The target is a phage baseplate protein from Variovorax, or possibly one domain of it. Its site is a set of strands, flanked by helices and loops, with both nonpolar side chains and polar groups.

Target sequence: MSSLADSDLLHVWETMRRQTLPRRAAALLAVVAPGMTSDQLAGMRLGERERRLLDLHARCFGPRLSCVADCPQCGETFEFELDARALSAGWPDPAEVAQPASIETHDYRVDMHLPTVADSIAASDGHDAAQAYTTLLQRCLVCTTPTGETVAPEALPPALLQEAAARMESADPAAELMISMPCPACDAVLNEPLDLCAFCWAEVEARAPRLLAEVHALASHYGWSEADILAMSRIRRDAYLGMVSS

The binder is a nanobody, starting from this sequence: QVQLVESGGGVVQPGRSLRLSCAASGFTFIITAMGWYRQAPGKQRELVASINIPIDKTNYADSVKGRFTISRDNSKNTMYLQMNSLKPEDTAVYYCARYDVVFGRSSAEYVYWGQGTQVTVSS

Structure prediction before any mutation:
Amino acid sequence: MSSLADSDLLHVWETMRRQTLPRRAAALLAVVAPGMTSDQLAGMRLGERERRLLDLHARCFGPRLSCVADCPQCGETFEFELDARALSAGWPDPAEVAQPASIETHDYRVDMHLPTVADSIAASDGHDAAQAYTTLLQRCLVCTTPTGETVAPEALPPALLQEAAARMESADPAAELMISMPCPACDAVLNEPLDLCAFCWAEVEARAPRLLAEVHALASHYGWSEADILAMSRIRRDAYLGMVSS
Amino acid sequence: QVQLVESGGGVVQPGRSLRLSCAASGFTFIITAMGWYRQAPGKQRELVASINIPIDKTNYADSVKGRFTISRDNSKNTMYLQMNSLKPEDTAVYYCARYDVVFGRSSAEYVYWGQGTQVTVSS
Repeated sequence: MSSLADSDLLHVWETMRRQTLPRRAAALLAVVAPGMTSDQLAGMRLGERERRLLDLHARCFGPRLSCVADCPQCGETFEFELDARALSAGWPDPAEVAQPASIETHDYRVDMHLPTVADSIAASDGHDAAQAYTTLLQRCLVCTTPTGETVAPEALPPALLQEAAARMESADPAAELMISMPCPACDAVLNEPLDLCAFCWAEVEARAPRLLAEVHALASHYGWSEADILAMSRIRRDAYLGMVSS
Repeated sequence: QVQLVESGGGVVQPGRSLRLSCAASGFTFIITAMGWYRQAPGKQRELVASINIPIDKTNYADSVKGRFTISRDNSKNTMYLQMNSLKPEDTAVYYCARYDVVFGRSSAEYVYWGQGTQVTVSS
């Protein structure tokens, strides 16, 4: 993956700021991996998406993931850092991710397809969590009767759906990361998803205004265009910024 | 799978010391916190001492401050609780707990618990 150029960062920031996190994730990955086709990105499994977002963060924004949590019990806000290198070192082997075997019962056959980036985007376009869940089931499960008739996944017995979900989670465990820790003030247990796109996007949100401030300072002082300023090497731009502030 | 095994419990007289150990086996990913909890008969499980690794902070219950010390040995993947000046009210089953970053969404797998070790303080 290539690094994220400043002009690309500003473009992603302005075009994706009103989009869902799965859509932001896809946009960031497309920018840093220009050799990846739209079909390859859309068909990417979620565990691989998360691995690539971790690498993107480490390469483009640094290895430290800056986290903020609010305790649901006492309201204490606290900050902590996770190390992307430590996360990467323990990452499951993506080559071992495979579609789960079908489940067969007396009444149903359930074929499972591990969720992809496209499936995550489709689910995120729903209005609520229940609609998102239904969309994901419909895209990832193919349910038939013994006579071959198609059955809507939401019509399956809940225990069968739970087994299918468990098999898919086990087959691609990196699709969801969870962090658990006690609150430092009251010791309540915090259980939070580790959403790597949210970390990458927080960095985009932080850097875009700084880049615009740099462009403003140099354009105001030297009369250069935004395009010329953003095309400058980081070293040269920093040198000029130092001259302006001294 | 992660398994936690406590050791070092026993029956002691008031004023004496015990050192509890918690050894982890199985797969280890990223540990976010480790702690000792205790449960006396008829009471709820309570925190005794903890280490929060990303924040670099230790916590102690007020009832044990100055008497108990939590520590860890990263080379042996072992956590310890040094318990000095033991009192009858310290009598409980002591559990070690470990909080991890985990893959998957099961809430029961966010915190790993040991089986517990009995500490009894009586004359």

Residues are numbered sequentially along each chain, not by an antibody scheme. All structures and shifts in binding described here are computed predictions rather than observations.

At the outset, the binder's CDR3 loop pairs backbone to backbone with target Glu176, Met178 and Ser180. CDR1 reaches the target helix bearing Ala86 and Leu87, and CDR2 lies by target Phe80 and Pro184. Each step is made on, and compared with, the best design so far, called the reference.

Carrying V101I, the binder is predicted to bind better than the starting reference. Val101 in CDR3 touches only target Ile179, whereas isoleucine, one carbon larger, also reaches target Leu82 and Leu194. Binder Ile55 gains a contact with target Met181 as well. Fuller occupation of a nonpolar hollow probably explains the improvement, and the change is kept.

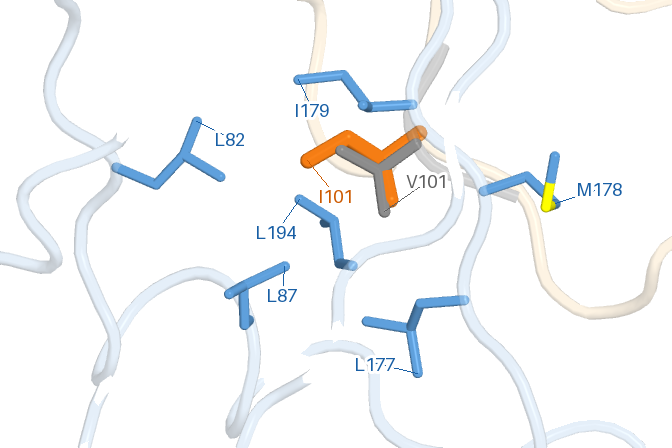
V101I is shown by target Leu82, Ile179 and Leu194, with the old side chain gray, the new one orange and target residues blue. Here and below, any dashes link polar atoms that lie close in one sampled model; some don't hold up in repeat predictions, and the text doesn't count them.

The predicted effect of K57I is much weaker binding. In the reference, Lys57 of CDR2 donates a hydrogen bond to the backbone of target Pro184. An isoleucine side chain cannot do this, which may account for the loss, although the variant has no reliable bound structure to inspect.

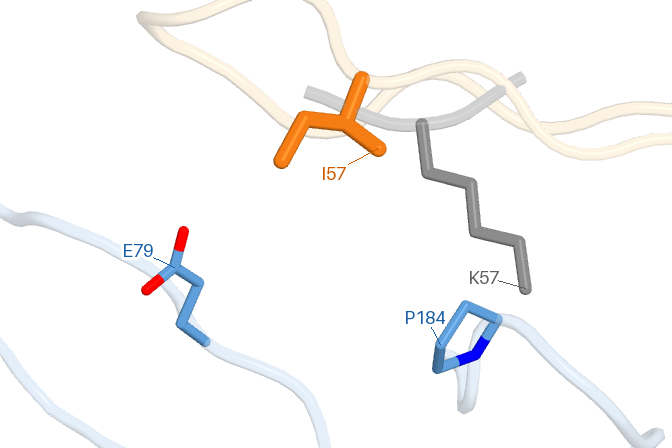
K57I is shown beside target Glu79 and Pro184.

Relative to the reference, Y99D with Y110L is expected to bind far worse. In CDR3, Tyr99 lies against target Ser180, Met181, Pro182 and Val189, and Tyr110 against target Met178, Ser180 and Asn191. The variant cannot be placed with confidence. Losing both rings plausibly strips away much of the cover over these strands, but the cost cannot be divided between the changes.

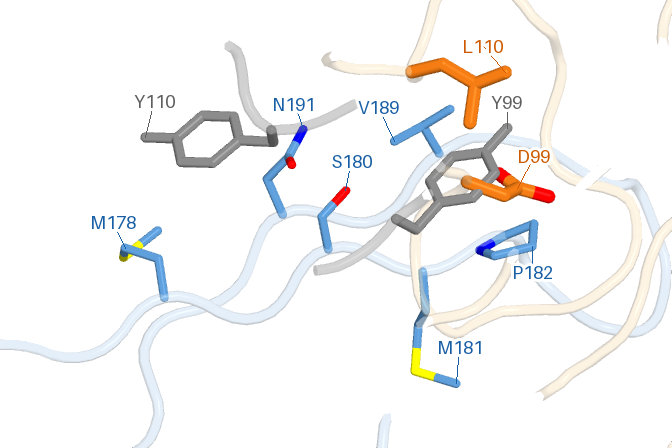
Y99D and Y110L are laid onto the earlier design's pose, near target Ser180, Pro182 and Asn191.

The G104I variant is predicted to bind much less strongly. Gly104 of CDR3 shares a backbone hydrogen bond with target Glu176, and with isoleucine no dependable complex emerges. A branched side chain may crowd this close approach or resist the backbone shape that glycine allows.

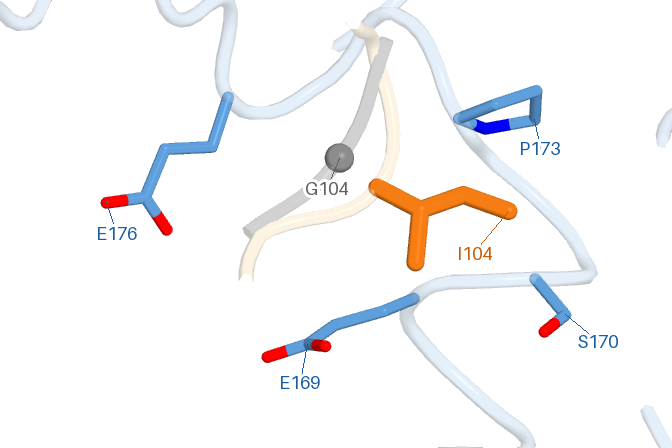
G104I is shown with target Glu169, Pro173 and Glu176.

The D100P variant's predicted grip on the target is far looser than before. Asp100 of CDR3 pairs through its backbone with target Ser180. Proline lacks an amide hydrogen and constrains the chain, so it probably disrupts this pairing, though the variant's position on the target is uncertain.

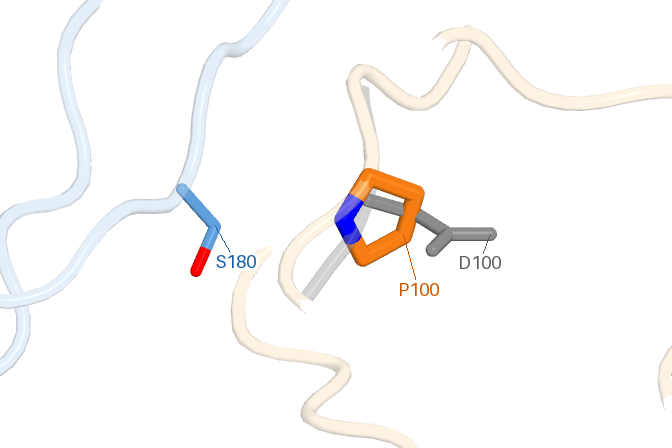
D100P is shown next to target Ser180.

For the variant with A33L and I101M, the computed strength of binding shrinks sharply. Ala33 of CDR1 rests on target Pro182, while binder Ile101 sits among target Leu82, Ile179 and Leu194. Both replacements are nonpolar, so poor shape is a likelier fault than polarity, but no trustworthy structure shows where it lies.

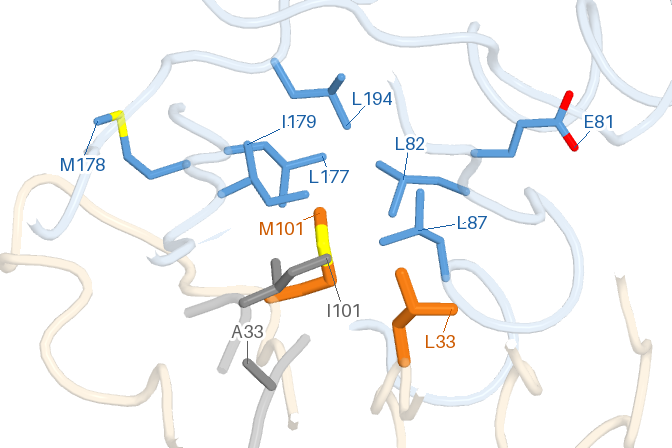
I101M and A33L are shown with target Leu82, Ile179 and Leu194.

Carrying F103M, the binder is expected to bind worse than the reference. Methionine at this CDR3 position meets the same target residues as phenylalanine: Trp91, Pro92, Pro173, Ala174 and Leu177. A flat, rigid ring may suit the tryptophan and prolines better than a flexible chain. Contacts also shift elsewhere, with CDR1 gaining target Met181 and CDR2 losing target Phe78, Phe80 and Pro182.

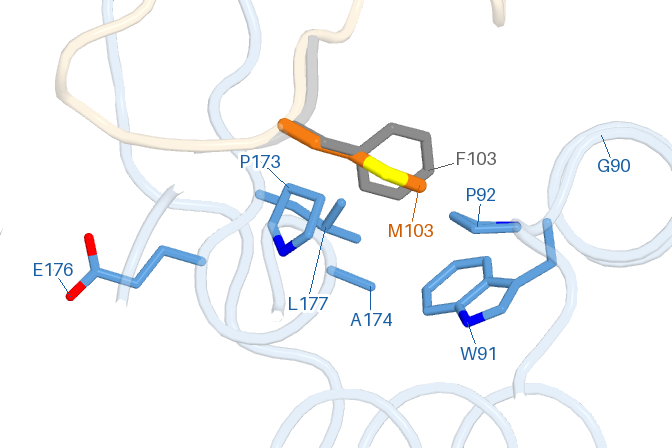
F103M is shown among target Trp91, Pro92, Pro173 and Leu177.

The expected effect of Y99L with F103Y is a large weakening of binding. Leucine removes the binder's ring over target Pro182 and Val189, and tyrosine adds a hydroxyl to the ring that occupied the largely nonpolar patch by target Trp91. Either could be costly, and no convincing bound arrangement is found.

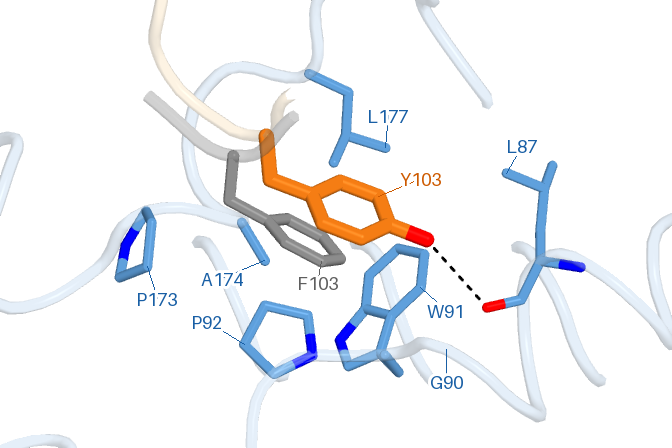
F103Y is shown near target Trp91, Pro92 and Ala174.

Relative to the reference, T32M with P54W is predicted to bind far worse. Thr32 of CDR1 touches target Ile179 and hydrogen-bonds to the backbone of target Ser180, while Pro54 of CDR2 meets target Phe80, Leu82 and Met181. Methionine lacks the hydroxyl, and both replacements are larger. Crowding or a lost bond may be why the variant has no clear placement.

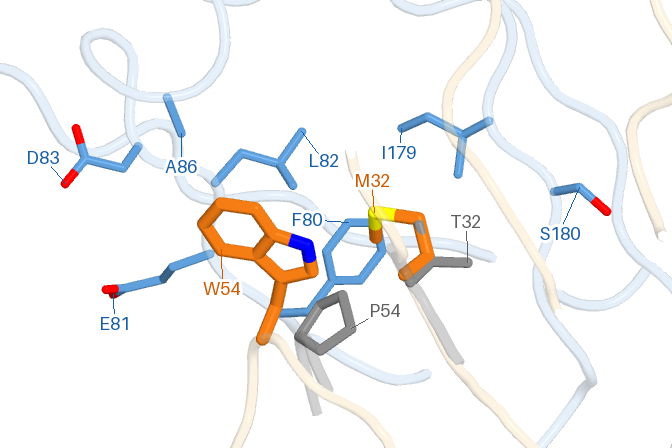
T32M and P54W are shown with target Phe80, Leu82, Ile179 and Ser180.

The variant with T32P and D100S is expected to bind much less strongly. Both original binder residues hydrogen-bond to the backbone of target Ser180. Serine could in principle keep the backbone pairing, so proline is the more natural suspect, but the changes are not separated and the new contacts are unresolved.

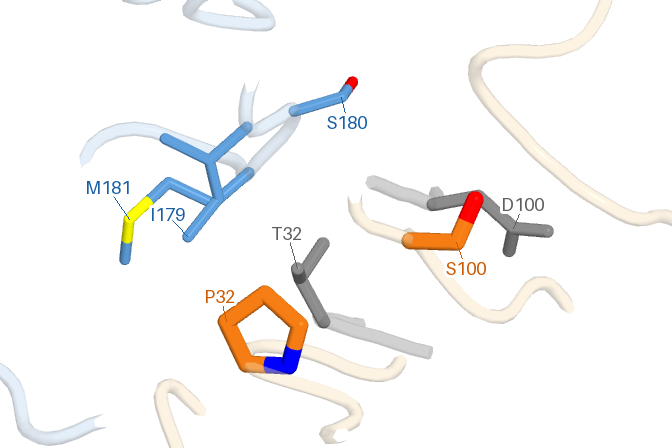
T32P and D100S are shown beside target Ile179, Ser180 and Met181.

With Y99W and V102I, the modelled grip is looser than before. Binder Ile102 keeps the backbone bond to target Met178. Trp99 still touches target Ser180 and Pro182 but gives up Met181 and Val189. Binder Asp100 also loses its bond to target Ser180, and binder Ile101 its contact with target Leu194, suggesting that CDR3 sits less snugly.

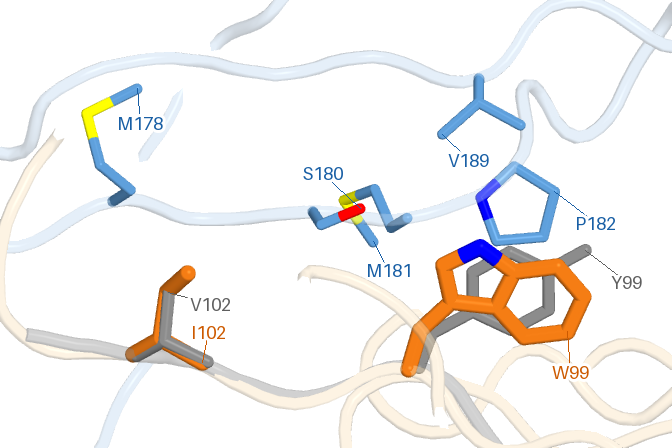
Y99W and V102I are shown with target Met178, Ser180, Pro182 and Val189.

For the variant with N52I and P54L, the predicted strength of binding grows. In CDR2, Ile52 trades a hydrogen bond to the backbone of target Pro182 for packing against Pro182 and Pro184. Binder Leu54 stays on target Phe80 and Leu82 but leaves Met181. Elsewhere, binder Ile101 gains target Leu177, while binder Ile55 and Tyr110 shed some packing. Nonpolar cover for the prolines may outweigh these losses, though the credit belongs to the pair. Both changes enter the reference.

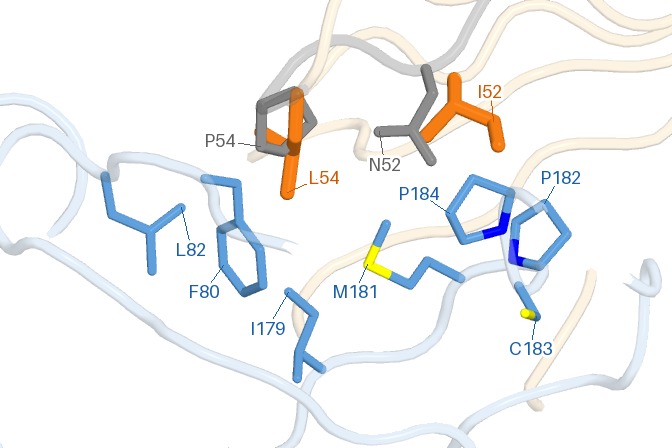
P54L and N52I are shown by target Phe80, Leu82, Pro182 and Pro184.

Carrying I52V and L54W, the binder is predicted to bind far worse than this new reference. Valine shortens the side chain on target Pro182 and Pro184, and tryptophan enlarges the one on target Phe80 and Leu82. Tryptophan at binder position 54 again accompanies an ill-defined complex, which hints at limited room, although each case includes another change.

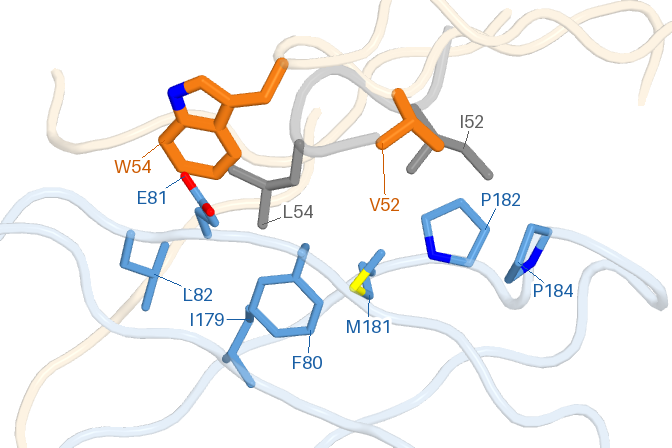
L54W and I52V are laid onto the earlier design's pose, near target Phe80, Leu82, Pro182 and Pro184.

The predicted effect of F29S with Y99R is weaker binding. Serine in CDR1 abandons phenylalanine's contacts with target Leu87 and Gly90. Binder Arg99 hydrogen-bonds to target Ser180 and touches Val189, but no longer covers Met181 or Pro182. The backbone bond from binder Asp100 also disappears, so the new polar contact seems to be poor compensation.

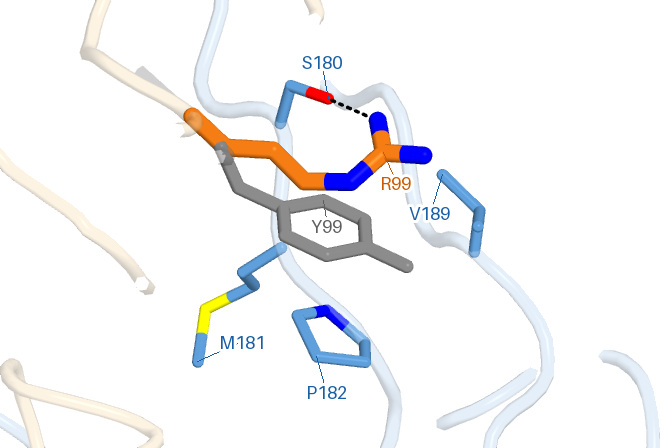
Y99R is shown with target Ser180, Met181, Pro182 and Val189.

Relative to the reference, I101L is expected to bind about the same. Leucine keeps target Leu82 and Ile179 but not Leu177 or Leu194, while binder Tyr110 regains target Met178. The hollow appears to accept either isomer, and Ile101 stays in the reference.

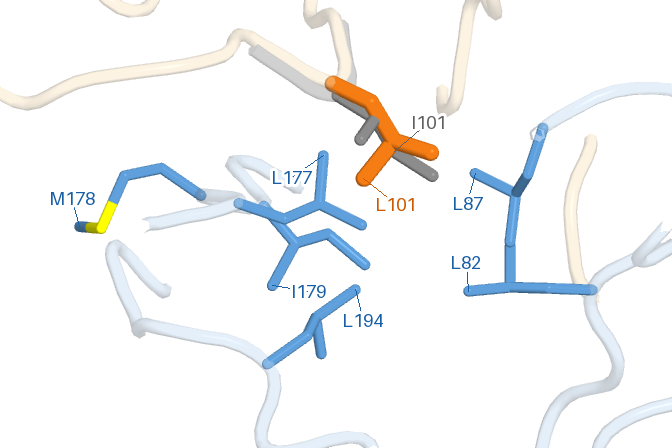
I101L is shown among target Leu82, Leu177, Ile179 and Leu194.

The variant with I55L and G104Y is predicted to bind less strongly. Leu55 in CDR2 keeps target Pro184 and adds Phe78, Phe80 and Met181. Binder Tyr104 lies against target Glu169, Ser170 and Pro173, but glycine's backbone bonds to target Pro173 and Glu176 are gone. Those bonds may be worth more than the added packing.

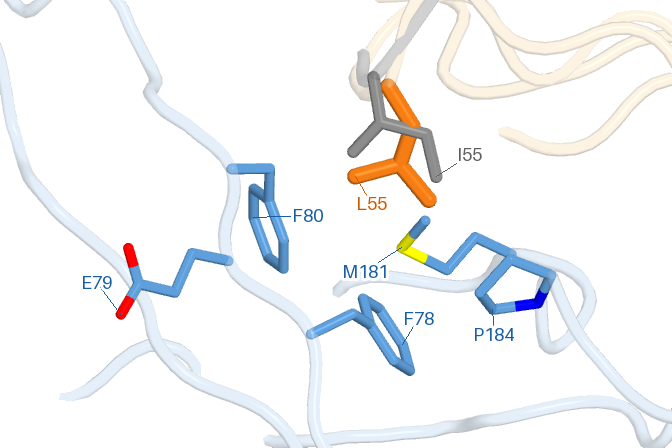
I55L is shown beside target Phe78, Phe80, Met181 and Pro184.

With F29G and Y110H, the computed grip is tighter than before. His110 in CDR3 hydrogen-bonds to target Asn191, which tyrosine merely touched, and binder framework residue Tyr37 gains packing and a hydrogen bond with target Asp187. Binder Gly29 gives up target Leu87 and Gly90, and binder Ile101 leaves target Leu177. The new polar bonds may explain the gain, but neither change is tested alone. Both are kept.

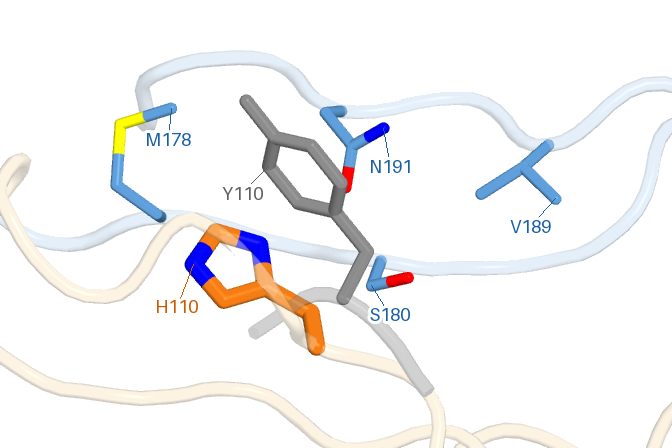
Y110H is shown near target Ser180, Val189 and Asn191.

The best design overall carries F29G, N52I, P54L, V101I and Y110H. It is predicted to bind far better than the start, with a confidently modelled interface.

Final sequence: QVQLVESGGGVVQPGRSLRLSCAASGFTGIITAMGWYRQAPGKQRELVASIIILIDKTNYADSVKGRFTISRDNSKNTMYLQMNSLKPEDTAVYYCARYDIVFGRSSAEHVYWGQGTQVTVSS

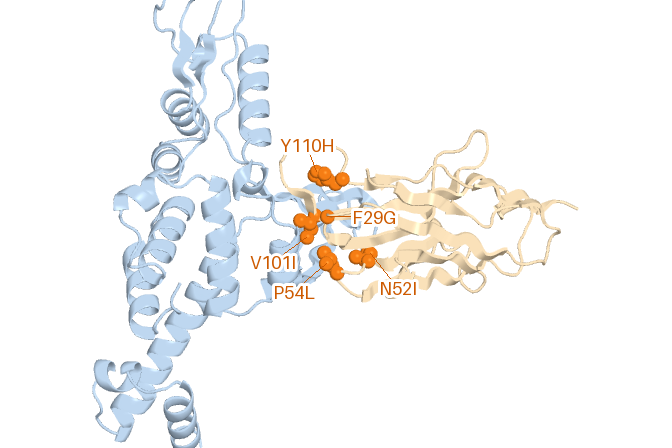
The whole final complex is shown with the target pale blue, the binder pale orange and the side chains that differ from the start as orange spheres.

The predictions favor a binder whose CDR3 backbone, at positions 100, 102 and 104, pairs with target Ser180, Met178, Glu176 and Pro173. Along that stretch they favor tyrosine at 99 over target Pro182 and Val189, isoleucine or leucine at 101 by target Leu82 and Ile179, phenylalanine at 103 against target Trp91, and glycine at 104. Evidence from paired changes supports medium-sized aliphatic residues at binder positions 52 and 54, and histidine at 110 facing target Asn191, with the ring at 29 dispensable in that combination. Binder Lys57 is best retained for its bond to the target backbone, as, less certainly, are the compact Thr32 and Ala33.

The predictions disfavor proline at binder position 100, bulk at 104 and methionine at 103. On paired evidence only, they also disfavor tryptophan at 54 and every replacement tried for Tyr99. Added nonpolar contact appears to help where it leaves the backbone pairing intact.